The target is a helix-turn-helix transcriptional regulator from the Bacillus cereus group.

Target sequence: MNLLDINILRLPLNKQLVIKRLLSEDSQTFVAEKLNTSQNTISLFESGKAGIPDKSYAELIRYLYSDGTGESDAK

Starting nanobody, numbered sequentially along the chain: QVQLQESGGGLVQAGGSLRLSCAASGNVSSIFSTGWYRQAPGKERELVASIKMGGRTKYADSVKGRFTISRDNAKNTVYLQMNSLKPEDTAVYYCAAITIEAVLANPRRTDEYNYWGQGTQVTVSS

Computed backbone of the complex, before any changes:
């Protein structure tokens, strides 16, 4: 785990999603598809106006922590 | 607070090379993205290249294949290697950074860099 990951881990999950998505250059629509939910749900979650559905939680954790921005390095 | 200091500018013949350096100090762990901008007389400032904290890079079309942005995390320094220089590359080159906090405040505008260096002149003679 590098120092960047430690700084991001201090943020609430919705803010961690914003940073991870922007680092990966993924759209909210792409993340919504990964999380089996709608773009509007992702938008509300990222802005702090709503939570993430329970059904999407496991995929949120996988998106945040299982597939870092270094995926291209693994080739 | 982040402070940025450019170096490496100068006069060079067309076809030559320069390497610009941008040394960051202060709260460097908060930097989301670092970019190089340039501004020629009478023209608008334009993004040349950027590097995000995760390592992803971006280039203006006019410099692709000639310029390379890179980062040395141990030195908190971002470099712009400029090869095959042309007279139209003549400009003041600025280092700029945007922080995680600024990105979180406005996620739609990750290109609104909020810290700037003083600039370094690059002059390419024909």

All structures and binding effects described here come from computation, not from measurement.

## Variant 1: positions 29, 52 and 54

The changes were S29V in CDR1, and K52W and G54N in CDR2. Ser29 had hydrogen-bonded to the target's Asn7. Lys52 had touched target Leu23, hydrogen-bonded to the Leu22 backbone and formed a salt bridge with Glu25, while Gly54 only grazed Leu23.

The calculation favored this variant, and it became the current lead. Val29 merely brushed the target's Leu4 and Asn7, but Trp52 lay against Leu23 and Glu25, and Asn54 both touched Leu23 and hydrogen-bonded to its backbone. Fuller coverage of this helical leucine may have outweighed the lost polar contacts, though no single change could be credited.

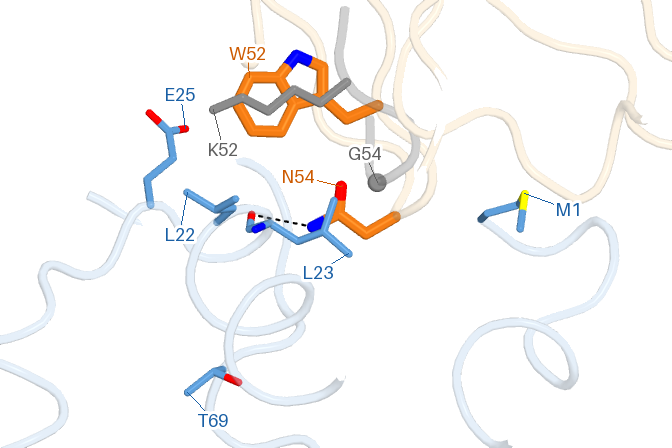
K52W and G54N near target Leu22, Leu23 and Glu25, with old side chains gray, new ones orange and target residues blue. These views use one predicted model apiece and draw its polar contacts as dashes; the discussion ignores those that don't recur across predictions.

## Variant 2: position 29

V29P replaced a valine that lightly touched the target's Leu4 and Asn7. The ranking was essentially unchanged, and the current lead stayed. Pro29 made no lasting contact, suggesting that the valine's contacts had mattered little.

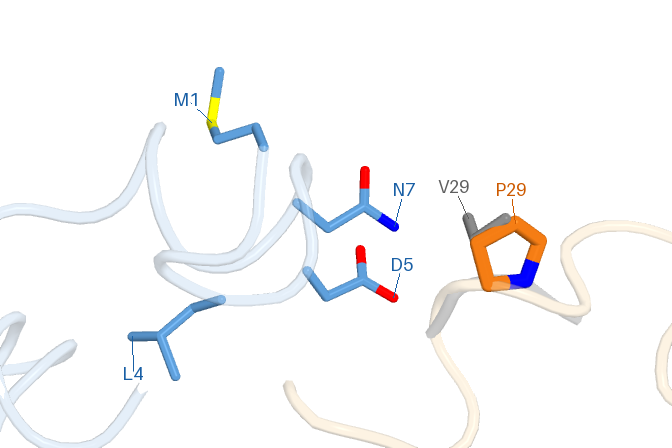
V29P near target Leu4, Asp5 and Asn7.

## Variant 3: positions 32, 52 and 56

This variant combined F32Y, W52R and R56V. Phe32 had rested on the target's Ile19, Leu22 and Leu23, and Trp52 on Leu23 and Glu25. Arg56 had hydrogen-bonded to the Leu23 backbone and lain along Glu25, forming a salt bridge.

It ranked lower and was dropped. Tyr32 lost target Leu22, Val56 scarcely reached Glu25, and the binder's Lys58 lost its own salt bridge to that glutamate. Arg52 bridged to Glu25 and bonded to the Leu22 backbone, and binder Val103 gained Ile19, but these gains apparently did not cover the losses.

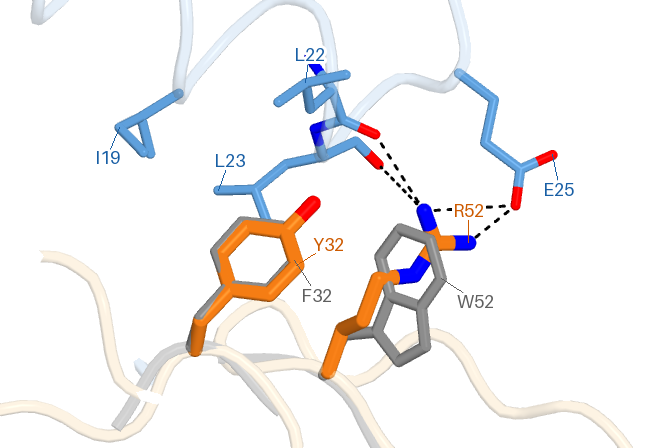
W52R and F32Y beside target Ile19, Leu22, Leu23 and Glu25.

## Variant 4: positions 58 and 107

K58Y replaced the lysine paired with the target's Glu25, and P107G replaced a CDR3 proline resting on target Val18. The calculation strongly disfavored the pair and could not place the binder reliably. Losing the charge or loosening CDR3 with glycine could each have been responsible.

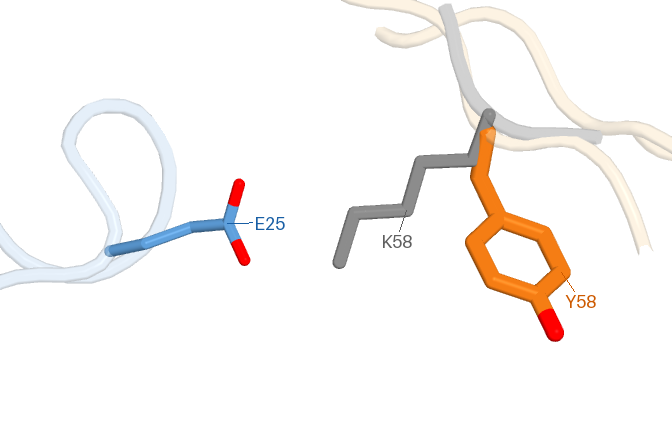
K58Y near target Glu25.

## Variant 5: positions 52 and 53

W52Y and M53Y put adjacent tyrosines in CDR2. Trp52 had covered the target's Leu23 and Glu25, and Met53 had reached Met1, Ile8 and Leu23.

The result was far inferior by the score, with no dependable binding geometry. A rigid, hydroxyl-bearing ring may have fitted poorly where flexible methionine lay, although the two changes were not separated.

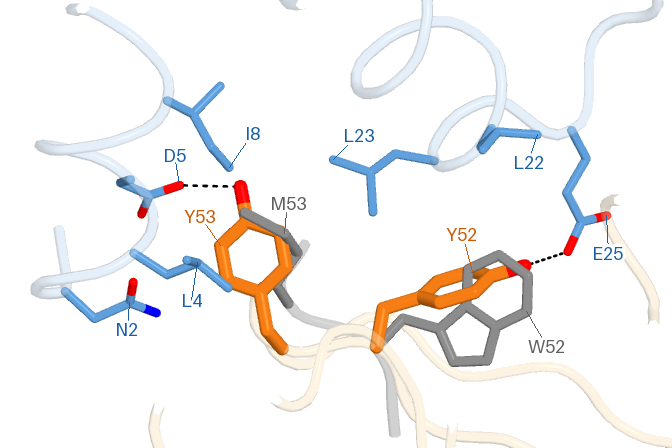
M53Y and W52Y near target Ile8, Leu22, Leu23 and Glu25.

## Variant 6: positions 52, 108 and 114

W52L shrank the side chain over the target's Leu23 and Glu25. It came with R108K and N114Q, at CDR3 positions with no persistent target contact.

The set was expected neither to help nor to hurt, so the current lead was kept. Leu52 held on to target Leu23 but not Glu25, and Lys108 and Gln114 remained unengaged. Nonpolar cover for Leu23 seemed sufficient at position 52, even without a ring.

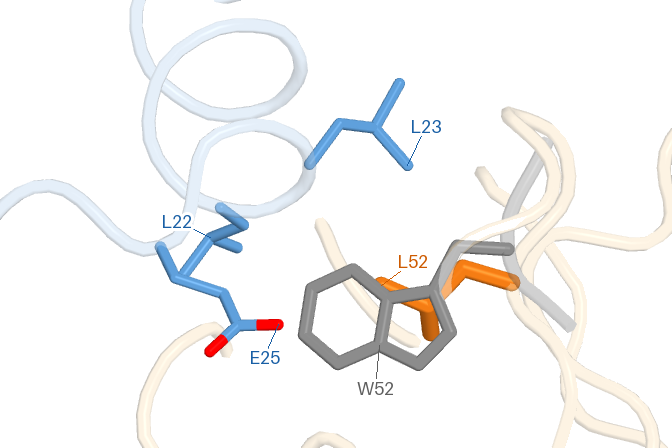
W52L beside target Leu22, Leu23 and Glu25.

## Variant 7: position 110

T110I altered a CDR3 threonine that sat against the target's Leu22. It ranked higher and was carried forward as the current lead. Ile110 touched that leucine only lightly, so the contacts did not explain the gain. A fully nonpolar side chain may have suited the surroundings better, or supported the shape of CDR3.

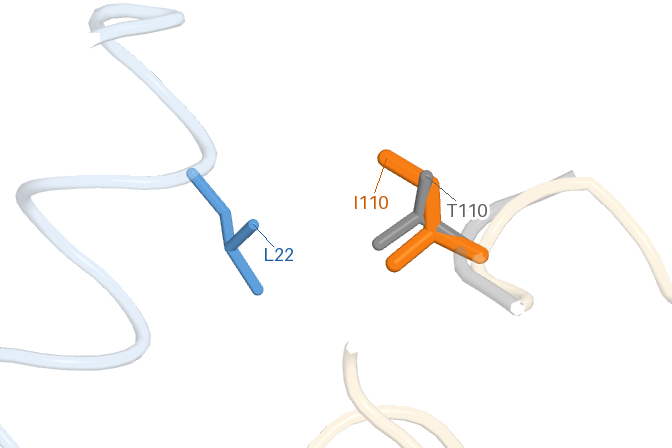
T110I beside target Leu22.

## Variant 8: positions 31 and 98

I31F changed a CDR1 residue that just brushed the target's Leu4, and I98L changed a CDR3 residue with no stable target contact. The pair proved superior by the score, and both entered the current lead.

Neither new residue engaged the target steadily. Elsewhere, the binder's Val29, Phe32 and Met53 lost contact with target Leu3, Ile19 and Leu4, respectively. The contacts therefore offered no explanation, though an effect on the binder's own loop packing was possible.

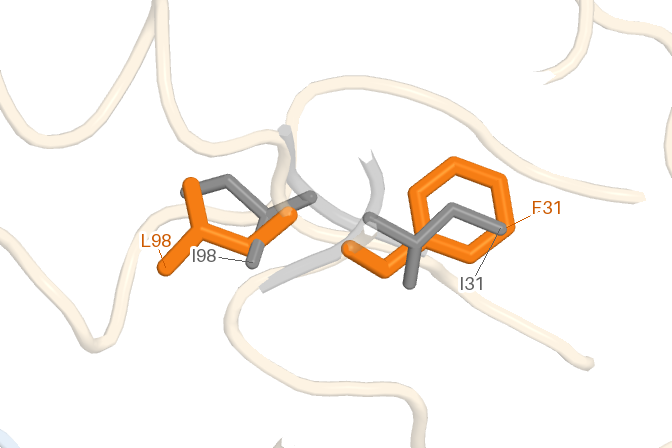
I31F and I98L, with no target residue close enough to be drawn.

## Variant 9: positions 53 and 107

M53V and P107V introduced valines in CDR2 and CDR3. Met53 had lain against the target's Ile8 and Leu23, while Pro107 skimmed Val18 and Leu22.

The variant ranked far lower, and the binder shifted. Val53 met target Leu3 and Leu23 but not Ile8, while Val107 kept the proline's light contacts. The binder's Asn54 and Arg56 lost their hydrogen bonds to the Leu23 backbone, and Arg56 no longer lay along Glu25. New contacts from binder Phe32, Val103 and Leu104 to the target helix apparently could not make up for the disturbed CDR2.

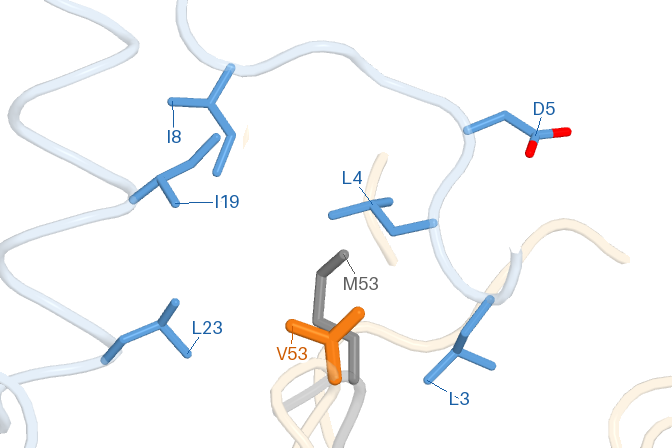
M53V near target Leu3, Ile8 and Leu23.

## Variant 10: positions 52, 98 and 110

W52K and L98I restored starting residues, alongside I110V. Trp52 had covered the target's Leu23 and Glu25, Leu98 had no regular target contact, and Ile110 grazed Leu22.

This combination was expected to hurt and was not kept. Lys52 retained the tryptophan's partners and added a salt bridge to target Glu25, Val110 settled against Leu22, and binder Phe32 regained Ile19. These added contacts did not account for the decline.

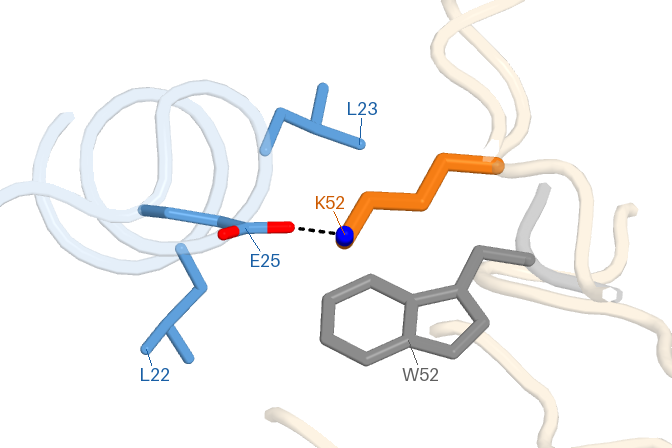
W52K beside target Leu22, Leu23 and Glu25.

## Variant 11: positions 32, 52 and 107

F32L, W52V and P107Y spanned all three CDRs. Phe32 had sat on the target's Leu22 and Leu23, Trp52 on Leu23 and Glu25, and Pro107 lightly on Val18 and Leu22.

Strongly disfavored by the calculation, the variant had no trustworthy placement. Shrinking both aromatics may have uncovered target Leu23, or tyrosine may have crowded the proline's site.

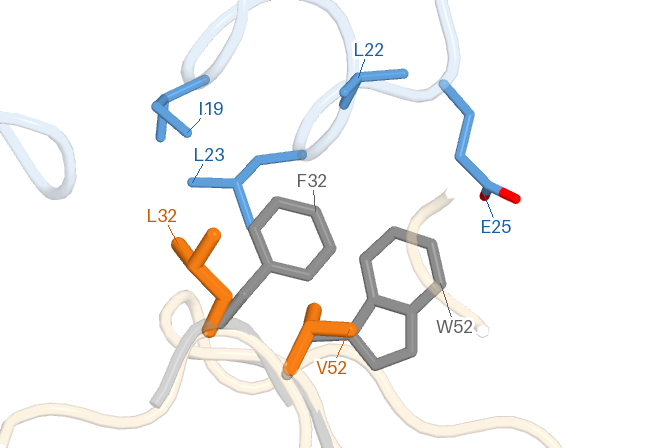
F32L and W52V, laid onto the earlier design's pose, near target Ile19, Leu22, Leu23 and Glu25.

## Variant 12: positions 54, 100 and 110

The changes were N54S, I100R and I110L. Asn54 had touched the target's Leu23 and bonded to its backbone, Ile100 had nestled against Ile8 and Ile19, and Ile110 had brushed Leu22.

By the score this was much inferior, and the binder's position was unresolved. Placing charged arginine against the target's isoleucines was a plausible cause, as was shortening the hydrogen-bonding side chain at position 54.

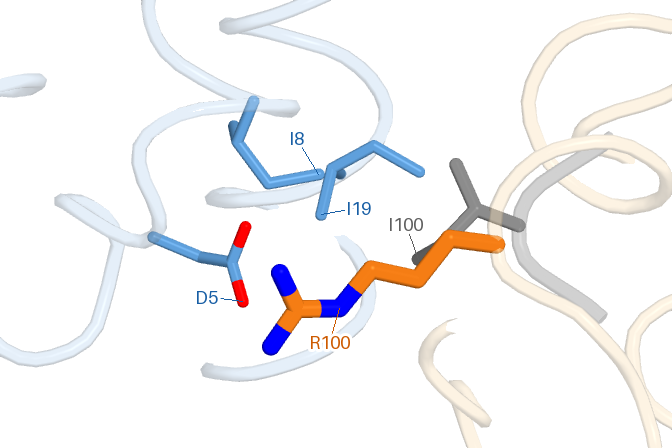
I100R, laid onto the earlier design's pose, near target Asp5, Ile8 and Ile19.

## Variant 13: positions 32, 56 and 103

F32L came with R56I and V103G. Phe32 had covered the target's Leu22 and Leu23, Arg56 had engaged the Leu23 backbone and Glu25, and Val103 had leaned on Ile19.

The variant ranked much lower and yielded no credible complex. It gave up both nonpolar bulk facing the helix and a positive charge facing the adjoining loop, and either loss could have mattered.

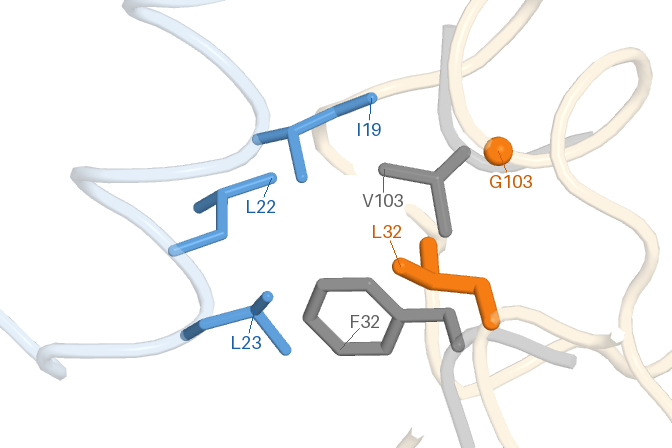
F32L and V103G near target Ile19, Leu22 and Leu23.

## Variant 14: positions 52, 104 and 110

This variant carried W52F, L104Y and I110T. Trp52 had touched the target's Leu23 and Glu25, Leu104 had fitted among Leu11, Lys15, Val18 and Ile19, and Ile110 had skimmed Leu22.

The changes were expected to hurt greatly. Phe52 kept only target Leu23, Thr110 still grazed Leu22, and Tyr104 lost Val18 and Ile19. Since Leu52 had been tolerated without Glu25, likelier causes were a poor fit of tyrosine and the reversal of the helpful T110I.

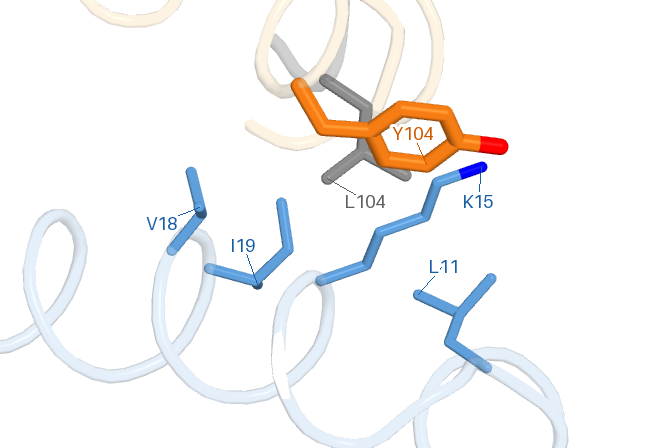
L104Y among target Leu11, Lys15, Val18 and Ile19.

## Variant 15: position 32

F32V alone replaced the ring lying on the target's Leu22 and Leu23. The calculation disfavored it heavily and settled on no reliable arrangement. Valine was probably too short to cover those leucines. Because this change was isolated, it directly showed the importance of Phe32 in the predictions.

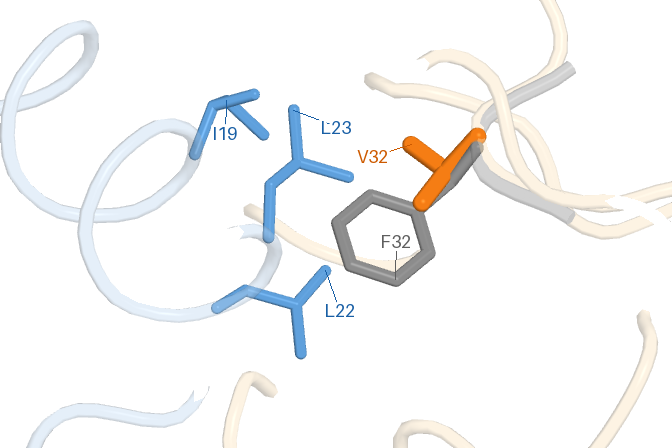
F32V near target Ile19, Leu22 and Leu23.

## Variant 16: positions 53 and 54

M53S and N54I swapped the order of nonpolar and polar residues in CDR2. Met53 had contacted the target's Ile8 and Leu23, and Asn54 had touched Leu23 and bonded to its backbone.

The pair ranked far below the current lead, and the binder moved. Ser53 only brushed target Met1 and Leu23, while Ile54 touched Leu23 without a hydrogen bond. The binder's Ser30 gained a bond to target Asn7, evidently a poor substitute for what CDR2 had lost.

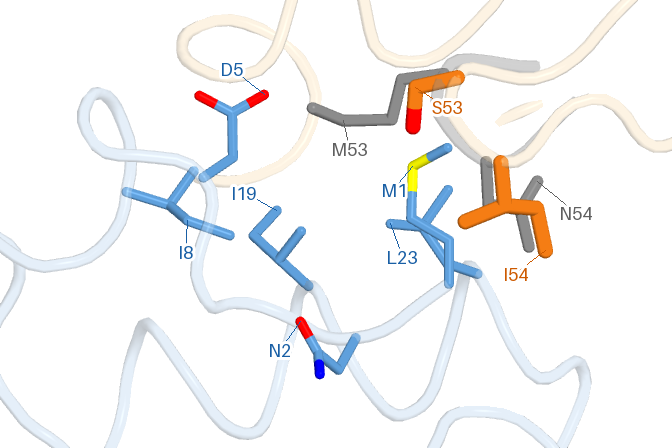
M53S and N54I near target Met1, Ile8 and Leu23.

## Variant 17: positions 54, 104 and 110

N54H, L104F and I110V were made together. Asn54 had held the target's Leu23 by contact and a backbone bond, Leu104 had met Leu11, Lys15, Val18 and Ile19, and Ile110 had grazed Leu22.

The outcome was greatly inferior by the score, with a displaced binder. His54 touched target Leu23 without the bond, Phe104 lost Leu11, and Val110 pressed on Leu22. The binder's Arg56 and Val103 also ceased to rest on Glu25 and Ile19, respectively. The larger rings may have disturbed the fit.

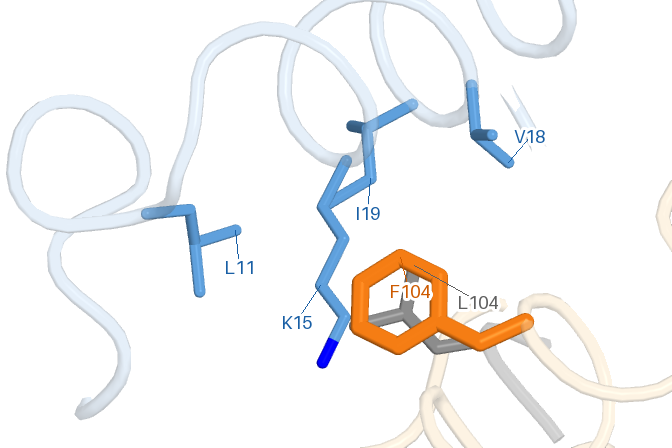
L104F among target Leu11, Lys15, Val18 and Ile19.

## Variant 18: positions 30, 54 and 58

S30N accompanied N54T and K58V. Ser30 had brushed the target's Asp5, Asn54 had touched and hydrogen-bonded to Leu23, and Lys58 had paired with Glu25.

The calculation disfavored the set, and the binder again shifted. Asn30 bonded to the target's Asp5 backbone, but Val58 lost Glu25, and neither Thr54, which still touched Leu23, nor Arg56 bonded to that leucine's backbone. The polar contacts at the helix end seemed worth more than the new bond.

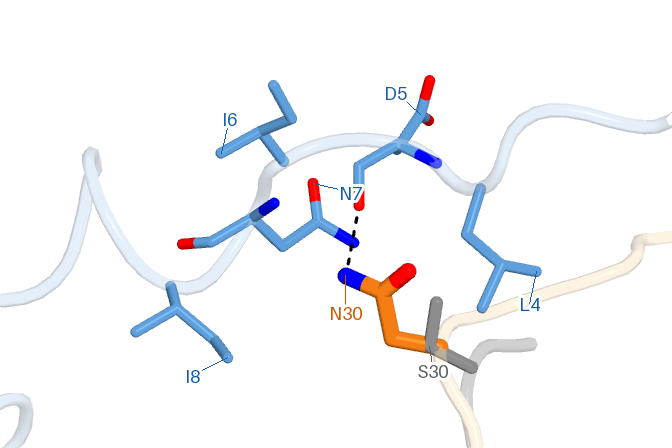
S30N near target Leu4, Asp5 and Asn7.

## Variant 19: position 110

I110V alone shortened the side chain that lightly touched the target's Leu22. It ranked lower and was dropped. Val110 made firmer contact with that leucine, as threonine once had, yet both were inferior to isoleucine, whose advantage probably lay beyond this contact. This change may also have contributed to the declines in variants 10 and 17.

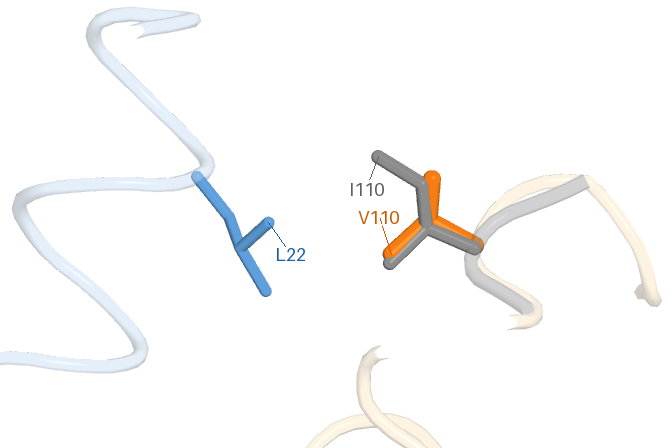
I110V beside target Leu22.

## The best design and what the target wants

The best design was variant 8, which carried S29V, I31F, K52W, G54N, I98L and T110I. It ranked far higher than the start, and its interface was predicted with confidence.

Final sequence: QVQLQESGGGLVQAGGSLRLSCAASGNVVSFFSTGWYRQAPGKERELVASIWMNGRTKYADSVKGRFTISRDNAKNTVYLQMNSLKPEDTAVYYCAALTIEAVLANPRRIDEYNYWGQGTQVTVSS

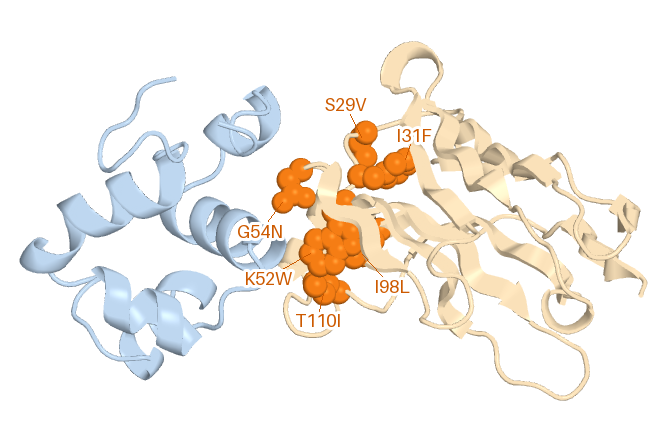
The final complex, with the target pale blue, the binder pale orange and side chains that differ from the start as orange spheres.

The predictions favored nonpolar cover along the target helix bearing Val18, Ile19, Leu22 and Leu23. The binder's Phe32 had the clearest support, since valine alone there was very costly. Flexible Met53 spanned target Ile8 and Leu23, aliphatic Ile100 and Val103 met Ile19, and Leu104 fitted between the helix and Leu11. Position 52 accepted tryptophan or leucine over Leu23.

At the helix end, the predictions favored polar partners: binder Asn54 and Arg56 for the target's Leu23 backbone, and the positive charges of Arg56 and Lys58 for Glu25. They also preferred isoleucine at binder position 110 and the Phe31 and Leu98 pair, for reasons the contacts did not reveal.

The calculation disfavored variants that shrank binder Phe32 or Val103, replaced Met53, Asn54 or Pro107, removed the charge at 56 or 58, charged position 100, or put a ring at 104. Apart from F32V, these changes came in combinations, so each is a caution rather than an established rule.